# Editing an antibody Fv against a Bacteroidota arsenate reductase

The surface this antibody covers on its target, a glutaredoxin-type arsenate reductase from Bacteroidota, is mostly polar. It consists of one side of a helix near the N-terminus, the start of a C-terminal helix and several loops rich in arginine. Every structure and effect described here is computed, not measured.

Target sequence: MITIYHNNRCSKSRSGLEIVENSGKPFEVKKYLEDVPSEEELKNIISLLKIEPIELVRKNEVIWKENYKGKVLSDAEIISAMIQNPKLIERPIVVNGNQAIIGRPQEKILEIL

Starting design: VH: QVQLVQSGAEVKKPGASVKVSCKASGYTSKTFDSHWVRQAPGQGLEYMGWIFYYDGDTNYAQKFQGRVTMTRDTSISTVYMEVRRLRSDDTAVYYCATSGIFLDVWGQGTLVTVSS VL: DIVMTQSPSSLSASVGDRVTITCRASQNIDDDLHWYQHEPGKAPKLLIYAASKLHGGVTSRFSGSGSGTDFTLTISTLQPEDFATYYCLQDYDDPPTFGGGTKVDIK

In silico complex, binder last:
């Protein structure tokens, strides 16, 4: 089962959804701005991506610059920030079984399909 | 082998509307992103807006809010772009494009001429 | 909206020259910057995507570099078929926006 964490207002996210649909494989779309991931779900995604939590953050967002920039934050605090402010989460994220990837550029998604 | 084929050139009077079609062929997916770009004579490229074929969602550049409507017909893999209340400065070639890679496949263009 | 500033607006060069065109964004756009070639009467053609990635079928004479706010398109050895107008386009934030274009005239 493939899951794509999607934002319709993001061109990369729309392109990623196109790639996933074109695979012909079953998939689900999670609009993470409306259906925010749980802490456990986000931790699992970060683990599958094999990145540090800070690498998933959209640092140019006003919310980050005003509330978090320049602070020393633990991994737990960074994850909590993304859960409280899901616009901070980089997108699209594609999960396929035990693999995940950020679709930037979007063709990287093909690596895990 | 995705191709985008646009409807033919149009001549309109000020105040009229124009509706340009863009049909995707060679494409088996129900998801494509359709973007619209125009170029007026002597001008650069101007981004107009997008429609997401998957769910019909749209977003328009501020200049075109209230005058542009994009729709889709999922039965024939076609999107439409309509400009209402045409002015002479809407004379341009209008392109549709899709985003497998961002705007990598383009339609042939549709010349819309608005003359009094 | 994110403003994309291209320079120069036009240039003349000889076949064989190295040509450099720049594009500056009004804010950080990471690498969400694309380069297009446009000849009158034809649809625009994607050359470079994601700042530096060569689109399939595009000659390796074209290369792109940069990230953040400053981006460069380079034509290593200008050919007669390269006279066209070149545009940068950002898709970091909605709406996507084009630069003003750079017209390349071949002497």

Numbering runs sequentially along each chain. Binder residues carry the prefix VH or VL, and residues without a prefix belong to the target.

At the start, VH lies along the helix from Ser11 to Asn22 and reaches Asn8 and Arg9 in the preceding loop. VL meets Ser11, Lys12, Asn60, Arg104 and Glu107. Each candidate is made from the running best and compared with it.

## VH S29A + VH G100P

Does this pair of edits improve recognition of the target?

Prediction: Yes, recognition improves. In CDR-H1, VH Ala29 gives up the serine's hydrogen bonds to Glu21 and Asn22. In CDR-H3, VH Pro100 keeps the glycine's backbone hydrogen bond to Gln106, adds one to Ser15 and rests against Glu18. Proline may steady the loop in a useful shape, though neither edit is tested alone. This candidate becomes the running best.

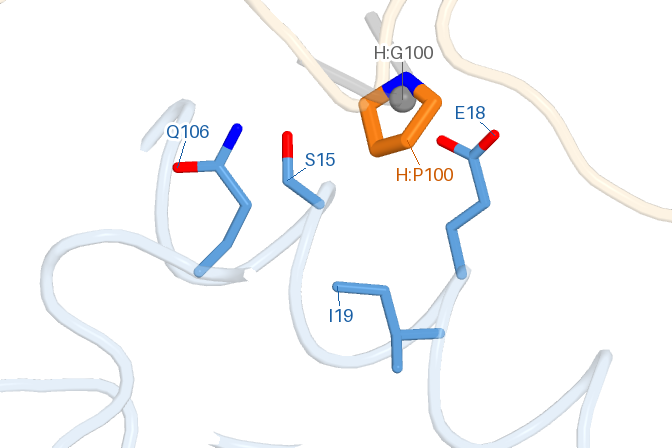
VH G100P beside Ser15, Glu18, Ile19 and Gln106, with the old side chain in gray, the new one in orange and target residues in blue. In every panel, a dashed line is a polar contact in that particular model; a bond that most other predictions lack is treated as absent in the text.

## VH F32Y + VL D91Y

For binding, is this variant an upgrade or a downgrade?

Prediction: A downgrade. VH position 32 in CDR-H1 only grazes Glu18 with either ring. In CDR-L3, VL Asp91 hydrogen-bonds to Ser11 and forms a salt bridge with Lys12. Tyrosine lies against both and makes new hydrogen bonds, but it has no charge to offer the lysine, which may account for the loss. The running best stays.

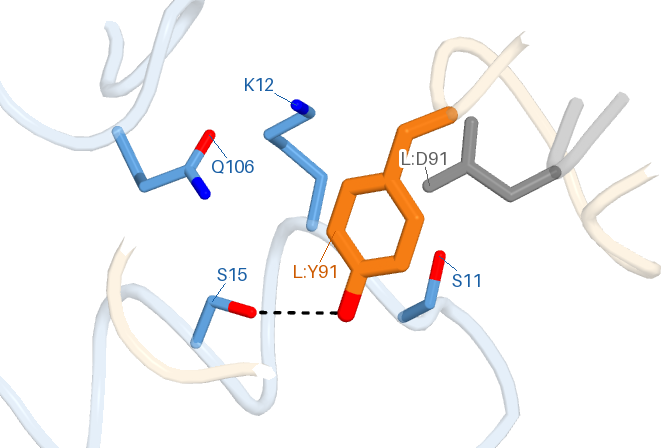
VL D91Y with Ser11, Lys12, Ser15 and Gln106.

## VH F32N + VL Y92H

What is the net effect of these edits on binding?

Prediction: A net loss. VH Asn32 is as marginal a contact as the phenylalanine. In CDR-L3, the shorter VL His92 loses the tyrosine's hydrogen bond to Asn60, while VH Pro100 no longer rests on Glu18. A new salt bridge from VL Asp93 to Arg58 apparently fails to compensate, and both edits are dropped.

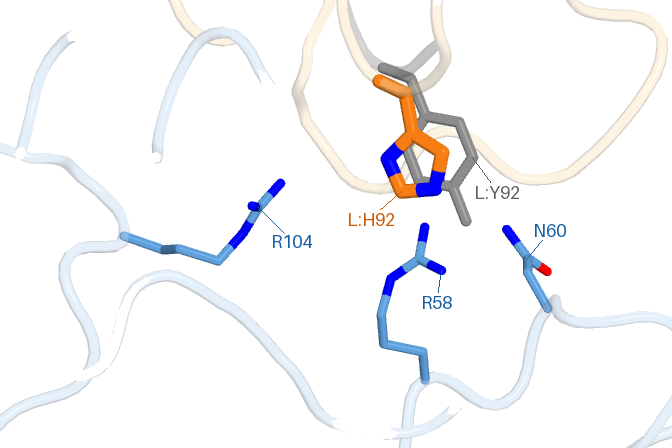
VL Y92H near Arg58, Asn60 and Arg104.

## VH F52Y + VH Y54L

Is this change neutral as far as binding goes?

Prediction: No, it is highly detrimental. In the running best, these CDR-H2 rings both cover Leu17, and VH Phe52 also lies against Asn8 and Arg14. The candidate has no reliable modelled placement, so its contacts cannot explain the result. An added hydroxyl or a lost ring could each disturb this patch. Neither edit is kept.

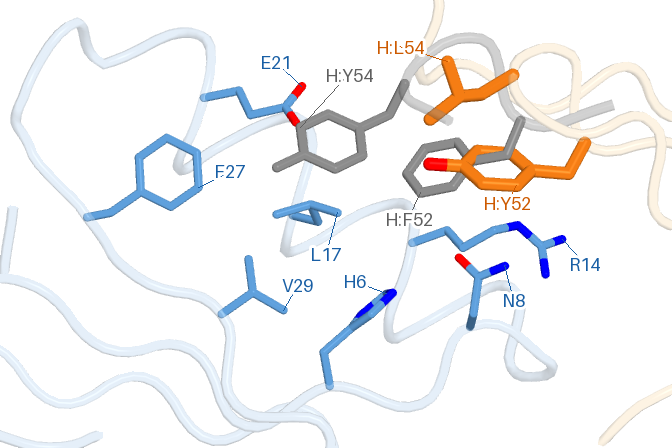
VH F52Y + VH Y54L with target residues including Asn8, Arg14, Leu17 and Glu21.

## VH F52W + VL K53Y

Do these edits confer better recognition of the target?

Prediction: No, recognition worsens greatly. VH Trp52 touches the same three residues as the phenylalanine, and VL Tyr53 in CDR-L2 meets Pro105 as the lysine does. Nearby, VH Asp55 loses its hydrogen bond to Asn8 and VH Thr31 comes away from Glu18. The larger indole may displace its neighbours. The running best is unchanged.

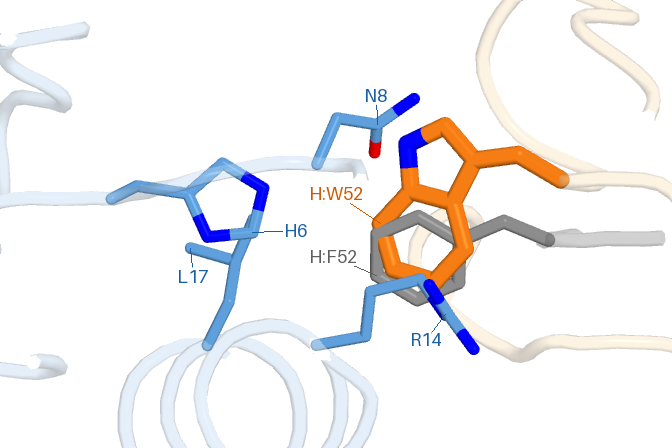
VH F52W among His6, Asn8, Arg14 and Leu17.

## VH S99R + VL D30E

Is this variant an upgrade or a downgrade for binding?

Prediction: A downgrade. VH Ser99 in CDR-H3 hydrogen-bonds to Glu18. Arginine reaches Ser15 instead and brings its positive charge close to Arg14, while VH Pro100 loses its bonds to Ser15 and Gln106. In CDR-L1, VL Glu30 loses the aspartate's hydrogen bond to Asn60 and remains near the like-charged Glu90. Either edit could be costly, and both are set aside.

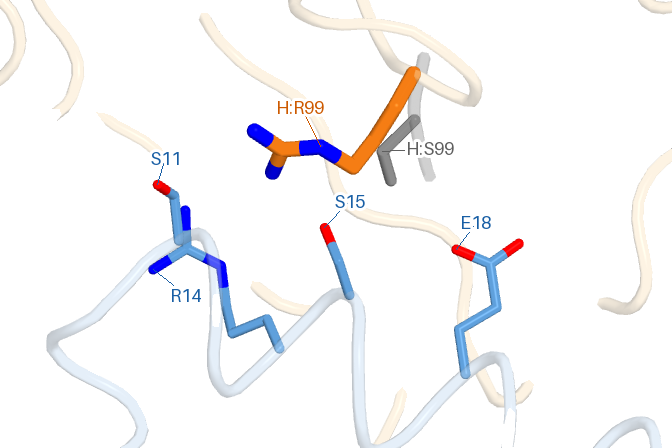
VH S99R beside Ser11, Arg14, Ser15 and Glu18.

## VH T31S + VL K53Y + VL P96F

What is the net effect on binding of making these three edits?

Prediction: A net gain. VH Ser31 in CDR-H1 keeps the threonine's contact with Glu18 but not with Glu21, and VL Tyr53 stays on Pro105. In CDR-L3, VL Phe96 reaches Ser11, where proline has no steady contact, and VH Phe102 moves from Ser11 to Lys12 and Gln106. Fuller packing may explain the gain, although no edit is isolated.

All three edits pass into the new running best. Since VL K53Y is tolerated here, VH F52W is the likelier cause of the earlier loss.

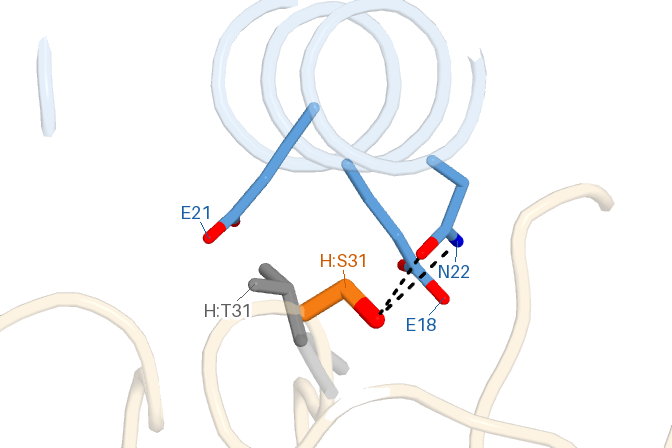
VH T31S alongside Glu18, Glu21 and Asn22.

## VH D57E + VH S99H

Are these edits neutral for binding?

Prediction: No, they are detrimental. In CDR-H2, VH Glu57 preserves the aspartate's hydrogen bond to Asn8 and salt bridge with Arg9. VH His99 trades the serine's hydrogen bond to Ser15 for one to Glu18 and lies against both residues. The contacts do not explain the loss, though both larger residues tried at VH 99 occur in losing candidates. Neither edit is retained.

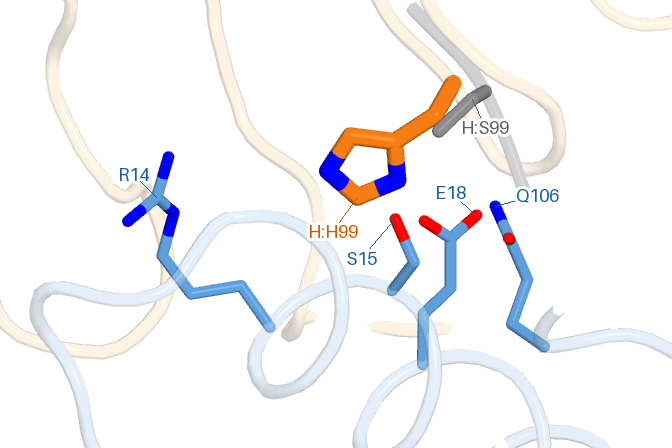
VH S99H with Arg14, Ser15, Glu18 and Gln106.

## VH D33W + VH I101Y + VL D30H

Does this combination improve recognition of the target?

Prediction: No, recognition is much worse. In CDR-H1, VH Trp33 gives up the aspartate's salt bridge with Arg14 and spreads over Asn8, Arg14 and Leu17, while VH Phe52 loses the latter two. The rings appear to compete for one patch. VH Tyr101 in CDR-H3 gains packing against Ile19 and Gln106, but VL His30 loses the bond to Asn60. The running best stands.

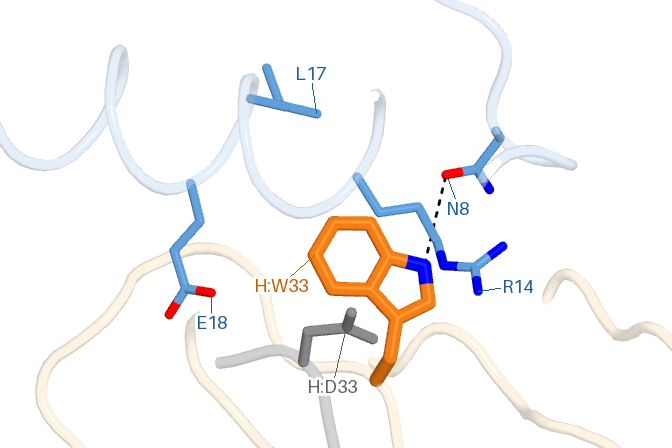
VH D33W beside Asn8, Arg14, Leu17 and Glu18.

## VH P100N + VL Y49R

For binding, does this pair make an upgrade or a downgrade?

Prediction: A large downgrade. VH Asn100 bonds to Glu18 and Asn22 but loses the proline's backbone bond to Gln106. In the framework, VL Arg49 turns the tyrosine's hydrogen bond with Glu107 into a salt bridge, yet leaves Pro105. The new polar contacts seem a poor exchange for the shape and packing of the two rings. Both edits are discarded.

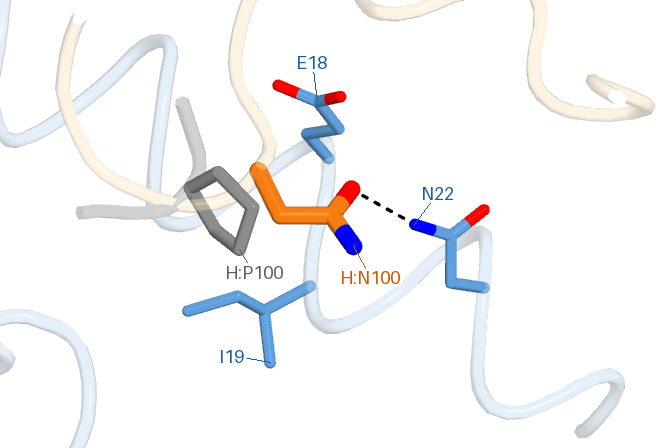
VH P100N near Glu18, Ile19 and Asn22.

## VH I101A + VL D91L

What net effect do these edits have on binding?

Prediction: A large net loss. VH Ala101 gains a backbone hydrogen bond to Ser15, whereas isoleucine only brushes Gln106 and Glu107. VL Leu91 keeps the backbone bond to Ser11, but its nonpolar side chain can neither bond to that serine nor pair with Lys12. VH Asp57 also loses its salt bridge with Arg9. As with VL D91Y, removing the acid accompanies a loss, and the running best stays.

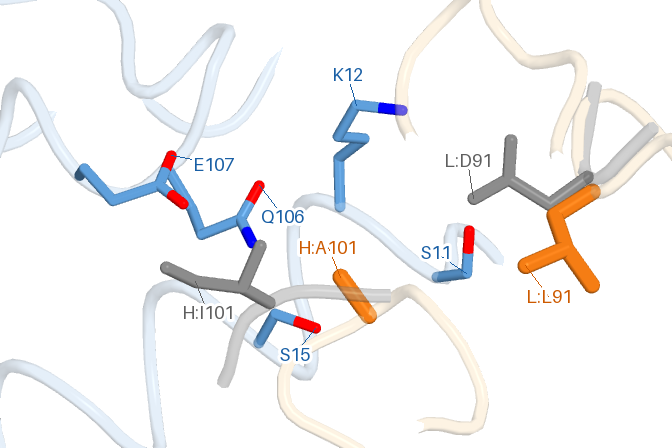
VH I101A + VL D91L with Ser11, Lys12, Ser15, Gln106 and Glu107.

## VH K30R + VL Y49D + VL Y53E

Is this set of edits neutral for binding?

Prediction: No, it is detrimental. In CDR-H1, VH Arg30 forms a salt bridge with Glu21, which the lysine scarcely reaches. However, both VL tyrosine contacts with Pro105 disappear, and VL Asp49 puts a negative charge beside Glu107 in place of a hydrogen bond. Lost packing and repulsion plausibly outweigh the new bridge. None of these edits is kept.

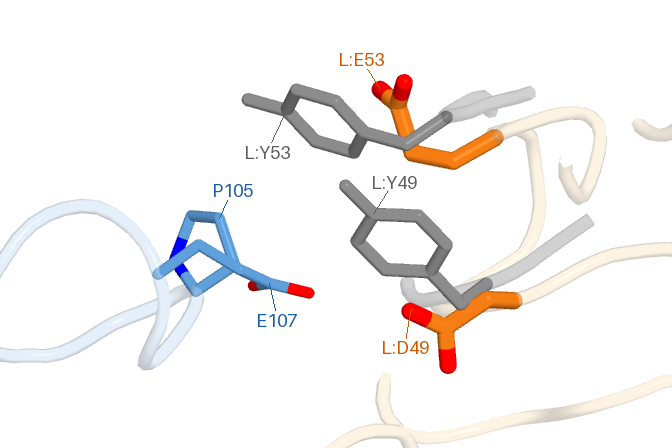
VL Y49D + VL Y53E beside Pro105 and Glu107.

## VH F52L + VH P100S

Is the target better recognised with these edits?

Prediction: No, recognition worsens. VH Leu52 keeps only Arg14 of the phenylalanine's three partners, and VH Asp33 loses its salt bridge with Arg14 and approaches the like-charged Glu18. VH Ser100 retains the backbone bond to Gln106 and adds one to Glu18. Leucine probably fills the patch less well, though the missing proline may matter too. The running best is retained.

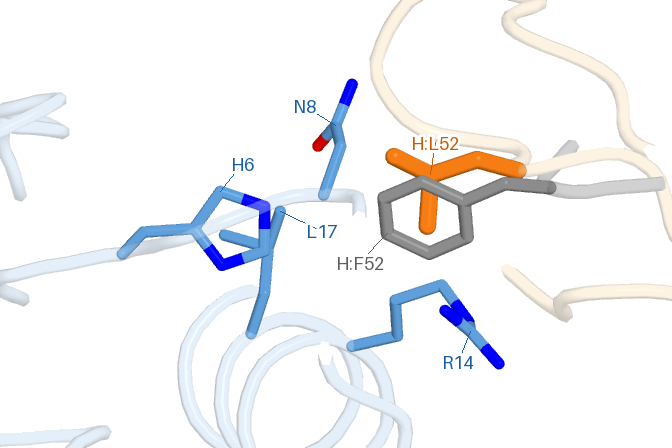
VH F52L among His6, Asn8, Arg14 and Leu17.

## VH Y54N + VL D32F + VL Y53H

Does this variant count as an upgrade or a downgrade for binding?

Prediction: A large downgrade. In CDR-L1, VL Phe32 lies against Lys12, Arg104 and Pro105 but forfeits the aspartate's salt bridges to the first two. VH Asn54 leaves Leu17, as does VH Phe52, and VL His53 leaves Pro105. Charge pairing and nonpolar packing are lost together, so the blame cannot be divided. All three edits are dropped.

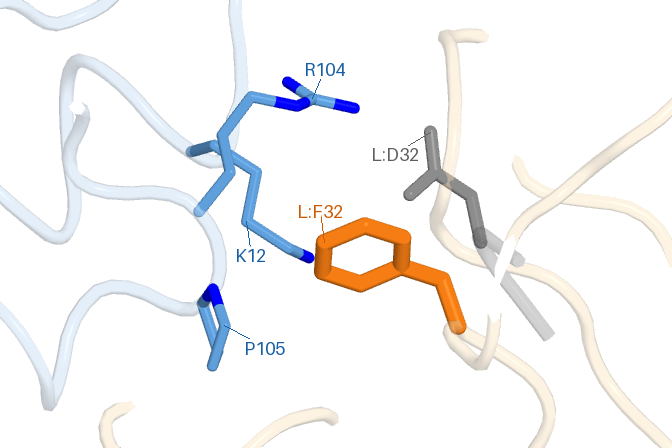
VL D32F with Lys12, Arg104 and Pro105.

## VH T28I + VH F102N + VL Y53S

What is the net result for binding when these edits are made?

Prediction: A large net loss. VH Ile28 in CDR-H1 loses only a faint contact with Asn22. In CDR-H3, VH Asn102 hardly reaches Lys12 and Gln106, against which the phenylalanine packs, and VL Ser53 falls short of Pro105. Replacing two rings with small polar groups probably leaves gaps. The running best does not change.

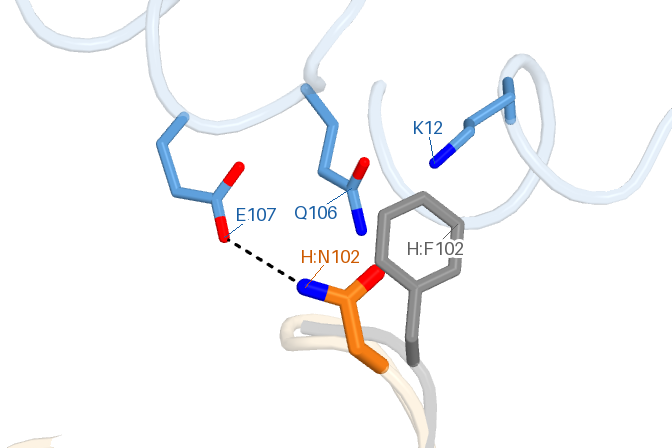
VH F102N near Lys12, Gln106 and Glu107.

## VH K30T + VL D30R

Is this pair a neutral change for binding?

Prediction: No, it is beneficial. VH Thr30 hydrogen-bonds to Glu21 through both backbone and side chain, improving on the lysine's faint contact. VL Arg30 exchanges the aspartate's bond to Asn60 for a salt bridge with Glu90, although it also sits near Arg58, Arg91 and Arg104. Either edit could supply the gain, and both enter the new running best.

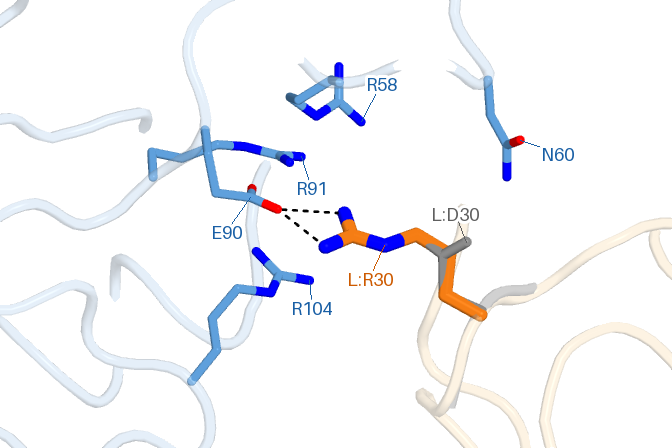
VL D30R amid Arg58, Asn60, Glu90, Arg91 and Arg104.

## VH S31D + VH F52I

Do these edits improve recognition of the target?

Prediction: No, recognition worsens sharply. In the running best, VH Ser31 touches Leu17 and hydrogen-bonds to Glu21. Aspartate loses these contacts, perhaps repelled by the glutamate, and VH Ile52 retains only Arg14. The binder shifts on the target, and the bonds from VH Thr30 to Glu21 and VH Asp55 to Asn8 are lost. Neither edit is carried forward.

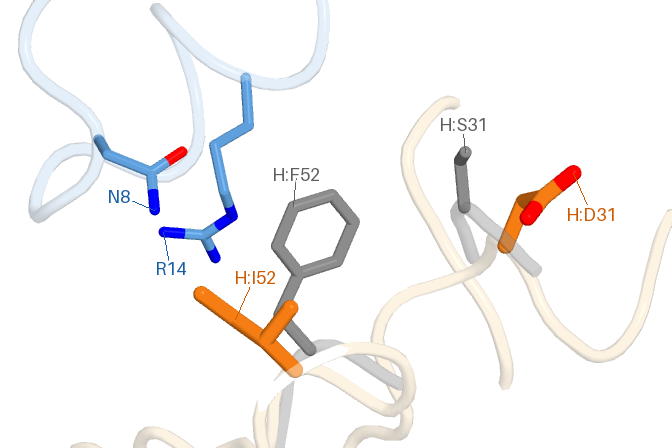
VH S31D + VH F52I near Asn8 and Arg14, with the old binder laid onto the new pose.

## The overall best design

The best design carries VH S29A + K30T + T31S + G100P and VL D30R + K53Y + P96F. It is predicted to bind far better than the start, and its interface is modelled with confidence.

Final design: VH: QVQLVQSGAEVKKPGASVKVSCKASGYTATSFDSHWVRQAPGQGLEYMGWIFYYDGDTNYAQKFQGRVTMTRDTSISTVYMEVRRLRSDDTAVYYCATSPIFLDVWGQGTLVTVSS VL: DIVMTQSPSSLSASVGDRVTITCRASQNIRDDLHWYQHEPGKAPKLLIYAASYLHGGVTSRFSGSGSGTDFTLTISTLQPEDFATYYCLQDYDDPFTFGGGTKVDIK

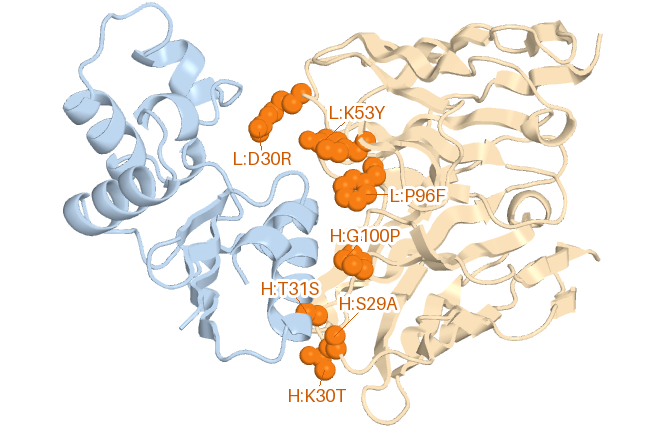
The whole final complex, with the target in pale blue, the binder in pale orange and side chains that differ from the start as orange spheres.

## What this target wants from a binder

Because the edits come in groups, these preferences are inferences. The predictions favor acids facing the target's basic residues: VH Asp33 at Arg14, VH Asp57 at Arg9, VL Asp91 at Lys12, and VL Asp32 at both Lys12 and Arg104. VL Arg30 supplies the opposite pairing at Glu90.

They also favor aromatic rings on the nonpolar spots, with VH Phe52 and VH Tyr54 over Leu17, and VL Tyr49 and VL Tyr53 over Pro105. VH 52 looks especially particular, since candidates with tyrosine, tryptophan, leucine or isoleucine there all fare worse. VH Phe102, VL Tyr92 and VL Phe96 also appear worth keeping.

Along the helix, the predictions favor compact residues: VH Thr30 and VH Ser31 to hydrogen-bond with Glu21, serine at VH 99, and proline at VH 100 with its backbone bonded to Ser15 and Gln106.

They disfavor acids beside Glu21 or Glu107, bulky residues at VH 33 or VH 99, small polar replacements for the contacting rings, and trading an established salt bridge for extra packing.